# A helical minibinder against bacterial HPPK

The target is a bacterial 2-amino-4-hydroxy-6-hydroxymethyldihydropteridine diphosphokinase (HPPK), an enzyme of folate biosynthesis. The site lies toward its C-terminus and consists mostly of loops, with a stretch of helix alongside. A 68-residue minibinder meets it chiefly through helices 1 and 4.

Target sequence: MASVYLSLGSNLGDRSRCLRDAIFYLQQHDFNLIKASSVYETEPVGFSPEAGQVPWFLNQVVMGEWDKLPKDVLAITQSIERRLGRERKTESFIGQPTYFSRIIDIDVLMMDHLIFRDESLELPHPRFYARRYDLMPLCEIASEGIHPVFKCSFFELLNRCDALDTVRLYDESSRA

Starting binder: DISAALDLHRRAREVRRALEAEGVRDPREKFRRIREALPREFDAVRESLGEEDYEMYLRQLPRYLGLA

Backbone model:
């Protein structure tokens, strides 16, 4: 049984529903959800200007216990991403697929304090230490957690983060 | 608390970017030059983490710099 932190992101379709469905499917695979952050609306980062206007993301971090090996966790999160991708695109298959956007993205941020790497998975996730859209929701539920490489708190990571992207609490009531 | 490892990583990124602006492309050469440029910062991380954790940090650092 390991403590597992997952980052969920969606910027296409019914973003809130995609986050909720992702959590539902994780629980179907025996993920014992313990904490879920609020949902944040976040400015897209890392997209080129020629990509046009990229829709803003909804991001959320969850923590739970999972009796799975790292590669099994990755296989499950990837299967959920594929499943939700099919479900949300089924009726739009008559139209064109959206480029540069994700119906759902599930990143494994950490499993306990494991330092692990193979050809497809790296723990801790190599980039979350510098991502406001991961750090803000992570700090909501675990600000005093320790990064196993930097040996500092997630709160310190957030305070030292140079990213300038907007990350704000999402108010679903304002989405009529 | 301020992390010596996080501070070194930030300084190392600055050095990496300066080397790239000079036209240095080889990732191993960039990492070697970073180690040469920041000896006190590496020493501070070793002192802060202890030897075992320092060796683990050094193994991860190139990946966190985009050099591996």
């Amino acid at each position: 049984m390991a403590s597992v932190y997952l980052s969920l992101g969606s910027n296409l379709g019914d973003r809130s529903r995609c986050l909720r469905d992702a959590i539902f499917y994780l629980q179907q695979h025996d993920f014992n959800l313990i904490k879920a952050s609020s949902v944040y609306e976040t400015e897209p980062v890392g997209f080129s200007p020629e990509a046009g206007q990229v829709p803003w993301f909804l991001n959320q971090v969850v923590m739970g216990e999972w009796d799975k090996l790292p590669k099994d966790v990755l296989a499950i999160t990837q299967s959920i991403e594929r499943r939700l991708g099919r479900e949300r695109k089924t009726e739009s298959f008559i139209g064109q697929p959206t480029y540069f956007s994700r119906i759902i993205d599930i990143d494994v941020l950490m499993m306990d304090h494991l330092i692990f790497r193979d050809e497809s998975l790296e723990l801790p996730h190599p980039r979350f230490y510098a991502r406001r859209y991961d750090l803000m929701p992570l700090c909501e539920i675990a600000s005093e957690g320790i990064h196993p490489v930097f040996k500092c708190s997630f709160f310190e990571l957030l305070n030292r983060c140079d990213a300038l992207d907007t990350v704000r609490l999402y108010d679903e009531s304002s989405r009529a | 608390d301020i992390s010596a490892a996080l501070d070194l990583h930030r300084r190392a990124r600055e050095v990496r970017r300066a080397l790239e602006a000079e036209g240095v492309r080889d990732p191993r050469e960039k990492f070697r030059r970073i180690r040469e440029a920041l000896p006190r910062e590496f020493d501070a991380v070793r002192e802060s983490l202890g030897e075992e954790d320092y060796e683990m940090y050094l193994r991860q650092l190139p990946r966190y710099l985009g050099l591996a």

The target's loops present a largely nonpolar patch, including P126, Y129, V149 and F150, while its helix contributes E156, L157 and R160. The charged R117, E122, K151 and D162 also belong to the site.

Every structure and every verdict on binding here is computed, not measured. Each step makes one or more replacements in the current lead, the best design so far, which is initially the starting binder.

## The nonpolar contacts of helices 1 and 4

The first step is L6->V. The binder's L6, on helix 1, rests against the target's F150, L157 and R160. Compared with the current lead, the variant ranks far lower for predicted binding. It has no reliable pose, so its contacts cannot be read. Valine is shorter and less comfortable in a helix, and either property might matter in this background.

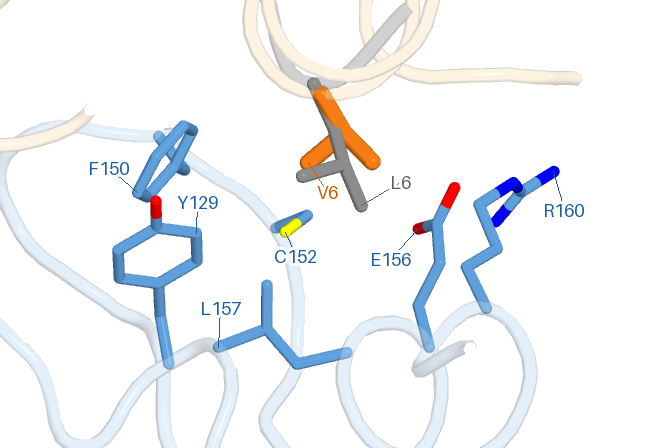
L6->V near target F150, L157 and R160, with the old side chain in gray, the new one in orange and target residues in blue. Only one of the repeated predictions is pictured each time, with dashes for its possible hydrogen bonds; the text counts only contacts that most of the models share.

Over on helix 4 comes Y64->H. This binder tyrosine lies across the target's P126, Y129, H147, V149 and F150. With histidine in place, the binder is predicted to fall far short of the current lead, and no convincing complex emerges. A smaller, more polar ring is probably a poor cover for this greasy surface.

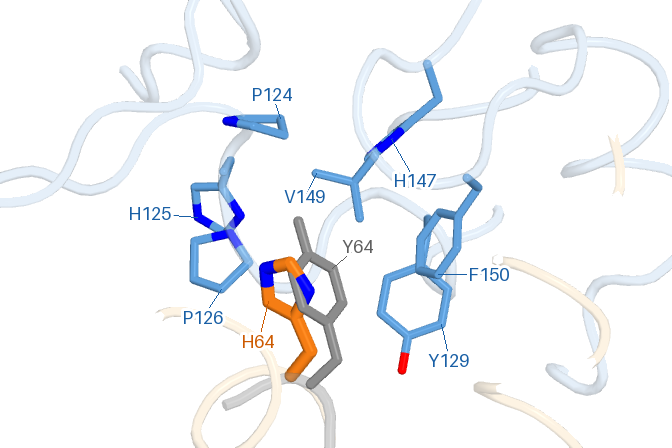
Y64->H among target P126, Y129, H147, V149 and F150.

## Helix 1 at the charged rim, and the K151 edge

Next is R10->A. The binder's R10 forms a salt bridge with target D162, but also sits near the like charge of target R160. Here predicted binding gets better, and the variant becomes the current lead. A10 makes no lasting contact with the target, so relief from repulsion may outweigh the lost salt bridge in this setting.

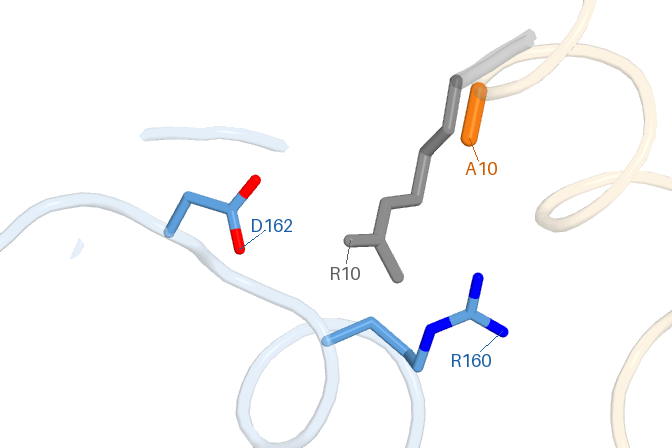
R10->A beside target R160 and D162.

L6->K/D53->W changes two helices at once. Binder L6 now touches target C152 as well as F150, L157 and R160, while D53 on helix 4 leans on target K151 and pairs with its charge. Making both replacements would probably compromise binding severely, and the modelled complex is too uncertain to interpret. Lysine brings charge to a nonpolar contact near R160, and tryptophan exchanges an ion pair for bulk; this step cannot separate their effects.

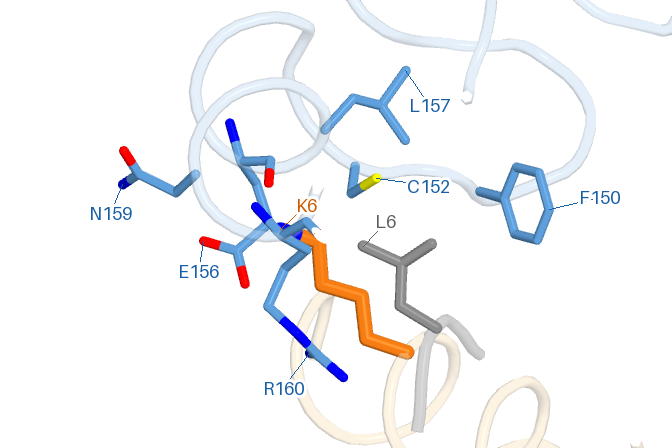
L6->K, with the variant laid onto the earlier design's pose, near target F150, C152, L157 and R160.

## Helix 1 along F150, and helix 4 beside Y129

L6->V is now tried in the A10 background, where the leucine contacts target F150, C152, L157 and R160. Built from the current lead, this variant is predicted to be much the weaker binder. Again it finds no dependable pose. Removing R10 has apparently not made the shorter side chain acceptable.

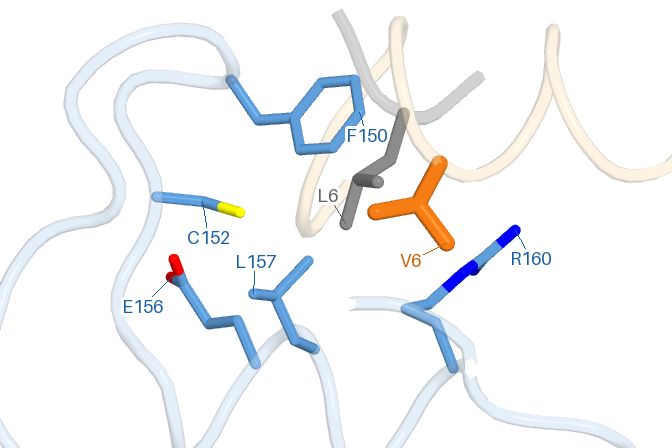
L6->V facing target F150, C152, L157 and R160.

The following step is I2->P/H9->A. Binder I2, in the N-terminal loop, only grazes target E156 and R160. H9, on helix 1, hydrogen-bonds to target Y129 and lies against both Y129 and F150. The affinity prediction goes up, and both replacements are carried forward.

P2 brushes C152 and E156, A9 keeps the F150 contact, and binder S3 gains a hydrogen bond to R160. Proline may organize the start of the helix, or alanine may let it settle differently against the target, but neither can be credited alone.

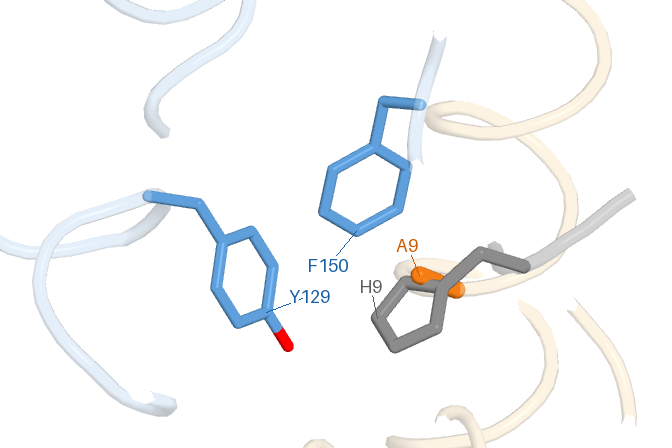
H9->A next to target Y129 and F150.

Back on helix 4, the replacement is Y64->D. The tyrosine still covers target P126, Y129, H147, V149 and F150, and now makes a backbone hydrogen bond with Y129 too. Set against the current lead, the variant ranks far lower in modelled binding and has no trustworthy pose. As with histidine, the likely trouble is a smaller, polar group on a nonpolar patch, here with the added cost of burying a charge.

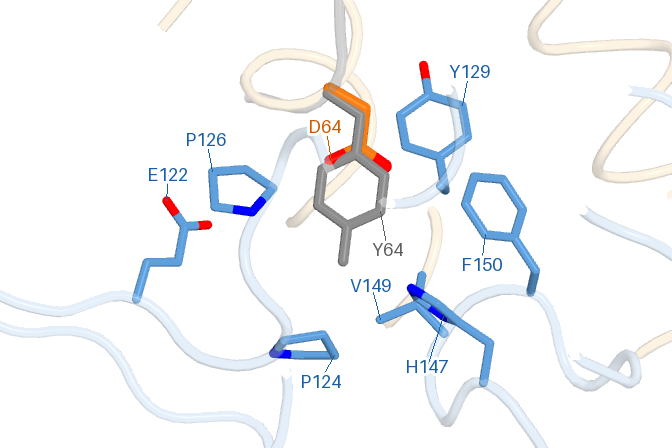
Y64->D, with the variant laid onto the earlier design's pose, among target P126, Y129, H147, V149 and F150.

L6->V comes up again, in a binder that now carries P2, A9 and A10. Here the leucine touches target Y129, F150, L157 and R160. With valine in place, the binder is predicted to outbind the current lead, and it takes over that role.

V6 sits against C152, L157 and R160, while binder D53 loses its salt bridge to K151. The contacts alone do not explain the gain. What distinguishes this attempt from the earlier ones is I2->P/H9->A, which may reseat helix 1 so that a shorter side chain fits.

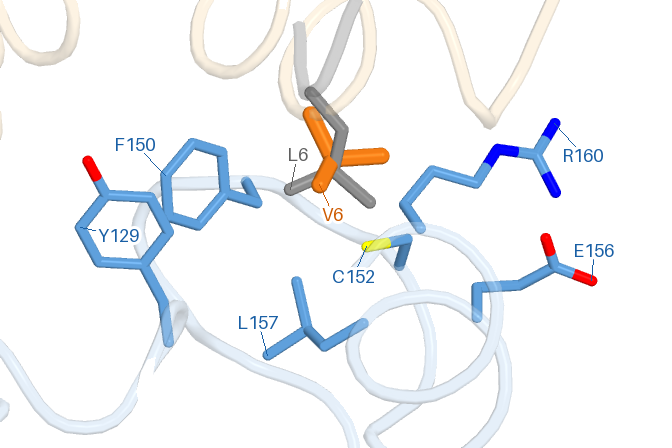
L6->V surrounded by target Y129, F150, C152, L157 and R160.

## The polar contacts of helix 1

Farther along the helix is R13->V. In the current lead, binder R13 hydrogen-bonds to target Y129 and forms a salt bridge with D162. With this replacement, predicted binding gets much worse, and the binder's placement becomes uncertain. Valine can make neither polar interaction, which suggests that the arginine helps secure this end of the interface.

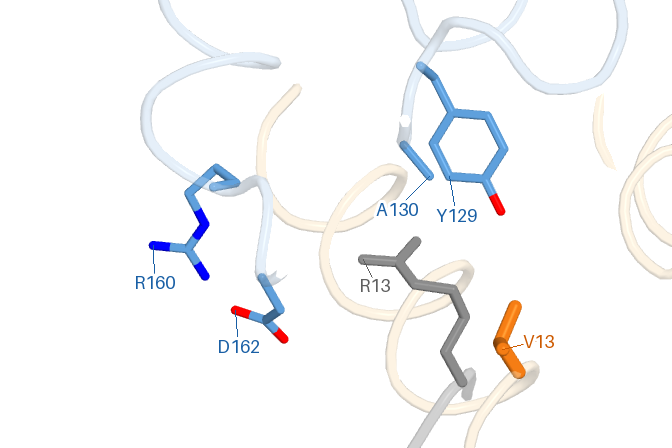
R13->V near target Y129 and D162.

D7->M concerns the binder aspartate that pairs with target R160. This replacement would be expected to weaken binding sharply, and it yields no credible complex. Methionine could in principle lie along the arginine's aliphatic stem, but that seems no substitute for an opposite charge.

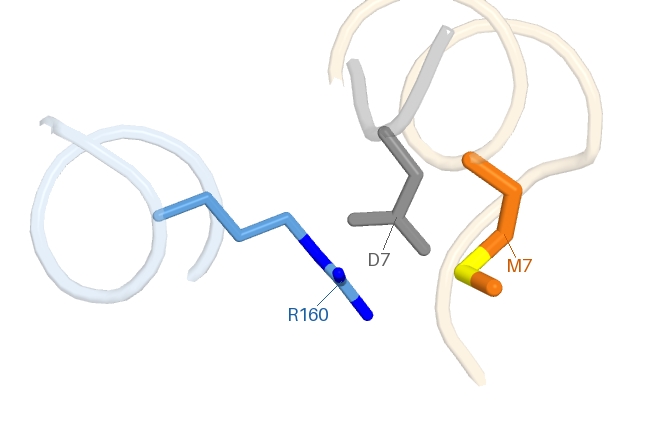
D7->M beside target R160.

R13->S/L65->F combines a change at the binder's link to target Y129 and D162 with one on helix 4, where L65 makes only glancing contact with Y129. The resulting variant is a far weaker binder by prediction, with no well-defined pose. Serine is uncharged and probably too short to stand in for arginine. That agrees with the valine result, although the phenylalanine may also contribute.

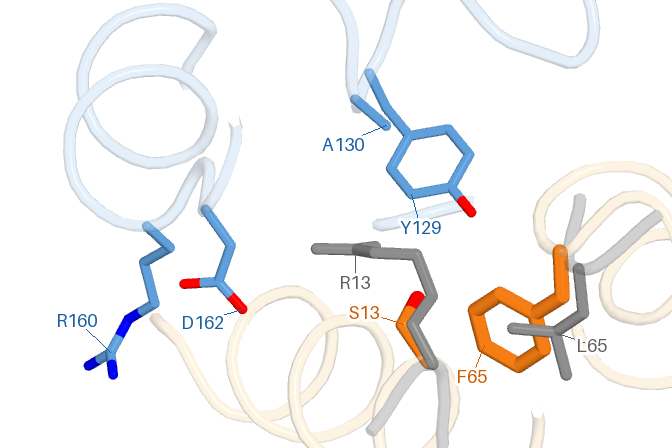
R13->S/L65->F, with target Y129, A130, R160 and D162.

## Helix 4 against the target's loops

The next pair is R63->L/Y64->M. Binder R63 rests on target R117 despite their like charges, and Y64 covers the patch of P126, Y129, H147, V149 and F150. Predicted affinity comes out about level, so the current lead is retained.

L63 touches R117 and E122. M64 loses H147 but keeps the rest of the patch and the backbone hydrogen bond to Y129. Elsewhere, binder R13 settles against Y129, Q60 reaches I115, and D53 regains its salt bridge with K151. Taken with histidine and aspartate, this suggests that position 64 needs nonpolar bulk more than a ring, though L63 could be offsetting a loss.

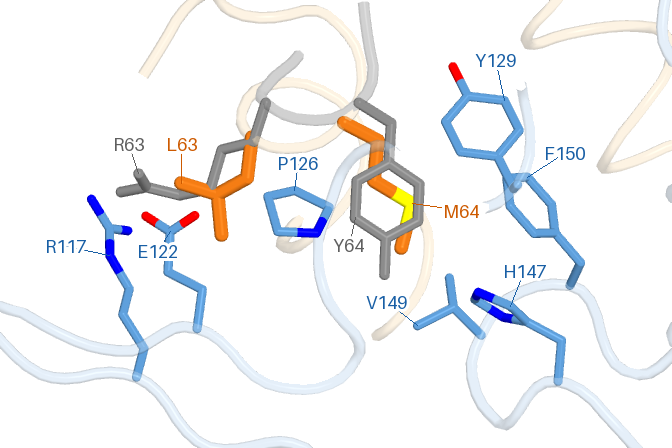
R63->L/Y64->M against target R117, E122, P126, Y129, V149 and F150.

## Around R160, K151 and D162

V6->S alters the binder valine that contacts target C152, L157 and R160. Next to the current lead, it ranks far lower for computed binding, and its pose is unresolved. Even in a background that favors valine over leucine, serine is probably too small and polar for this spot.

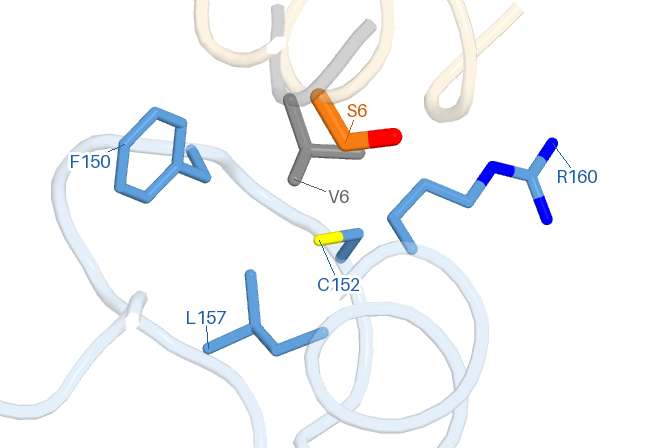
V6->S, with the variant laid onto the earlier design's pose, near target C152, L157 and R160.

D7->E lengthens the binder's salt-bridge partner for target R160 by one methylene. With glutamate in place, the modelled binder appears to match the current lead, and aspartate stays. E7 preserves the salt bridge and also lies against R160, while binder Y57 picks up target V149. Alongside methionine, this points to charge mattering more than length.

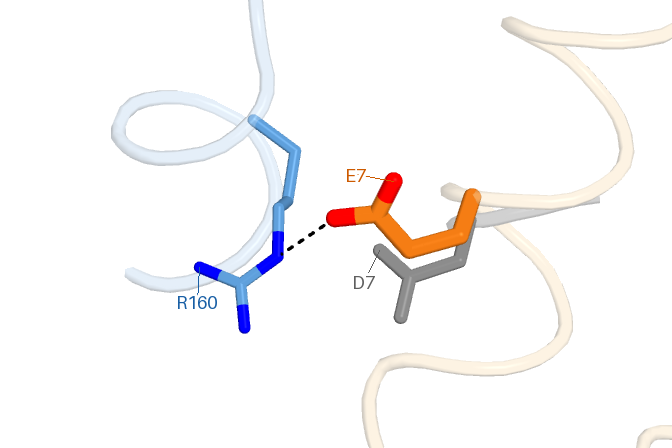
D7->E alongside target R160.

D53->W is now made alone. In the current lead, binder D53 touches target K151 without forming a salt bridge. Predicted binding drops steeply, leaving no reliable pose. Tryptophan may be too bulky here, or the acid may help even without a close ion pair. This replacement could therefore account for the earlier L6->K/D53->W result, so the effect of lysine remains unknown.

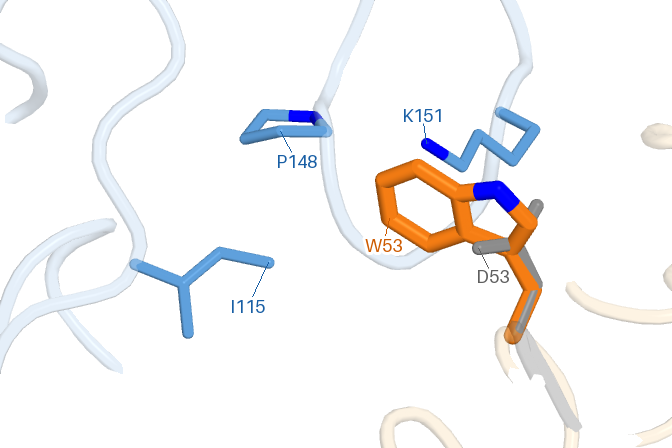
D53->W, with the variant laid onto the earlier design's pose, near target I115, P148 and K151.

A10->R restores the original residue at a binder position where alanine has no persistent target contact. This replacement would be expected to improve binding, and the variant becomes the current lead.

R10 now lies against target D162, with neither its former salt bridge nor its close approach to R160, and binder R13 gains packing against Y129. The intervening changes at positions 2, 6 and 9 may let arginine add contact without the earlier repulsion.

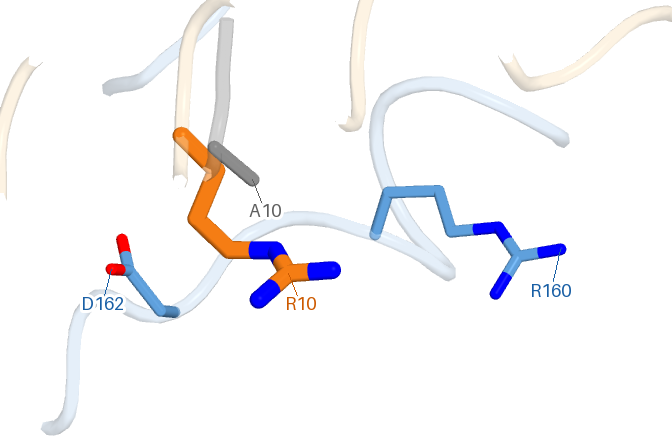
A10->R near target R160 and D162.

## The resulting interface

That variant is the best design overall. It differs from the start by I2->P/L6->V/H9->A, ranks far higher for predicted binding, and has a confidently modelled interface.

Final binder: DPSAAVDLARRAREVRRALEAEGVRDPREKFRRIREALPREFDAVRESLGEEDYEMYLRQLPRYLGLA

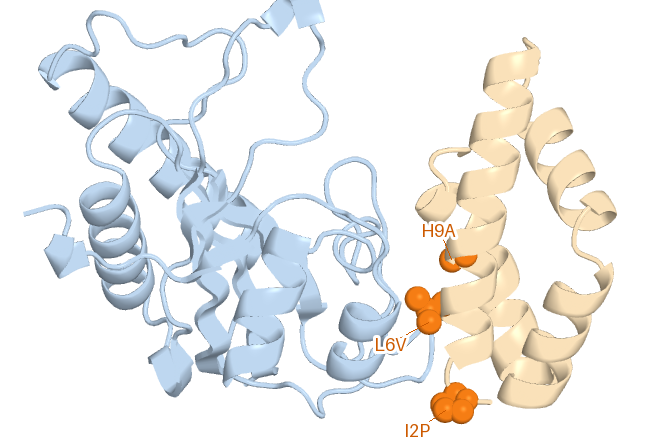
The whole final complex, with the target in pale blue, the binder in pale orange and side chains that differ from the start as orange spheres.

For this target, the predictions favor nonpolar packing around F150, bordered by complementary charges. On binder helix 1, position 6 needs a hydrophobic side chain against F150, L157 and R160, with valine preferred only once P2 and A9 are present. Position 7 needs an acid for R160, and aspartate or glutamate will do. Arginine is favored at 13, linking Y129 and D162, and helps at 10 in the final background, though not in the starting one.

On helix 4, the predictions favor a large, mostly nonpolar residue at 64: tyrosine, or methionine when accompanied by L63. They also support keeping D53 beside target K151. They argue against serine at 6, loss of charge at 7 or 13, tryptophan at 53, and histidine or aspartate at 64. Because the preferences at 6 and 10 reverse as the helix changes, those positions are best judged together with their neighbors.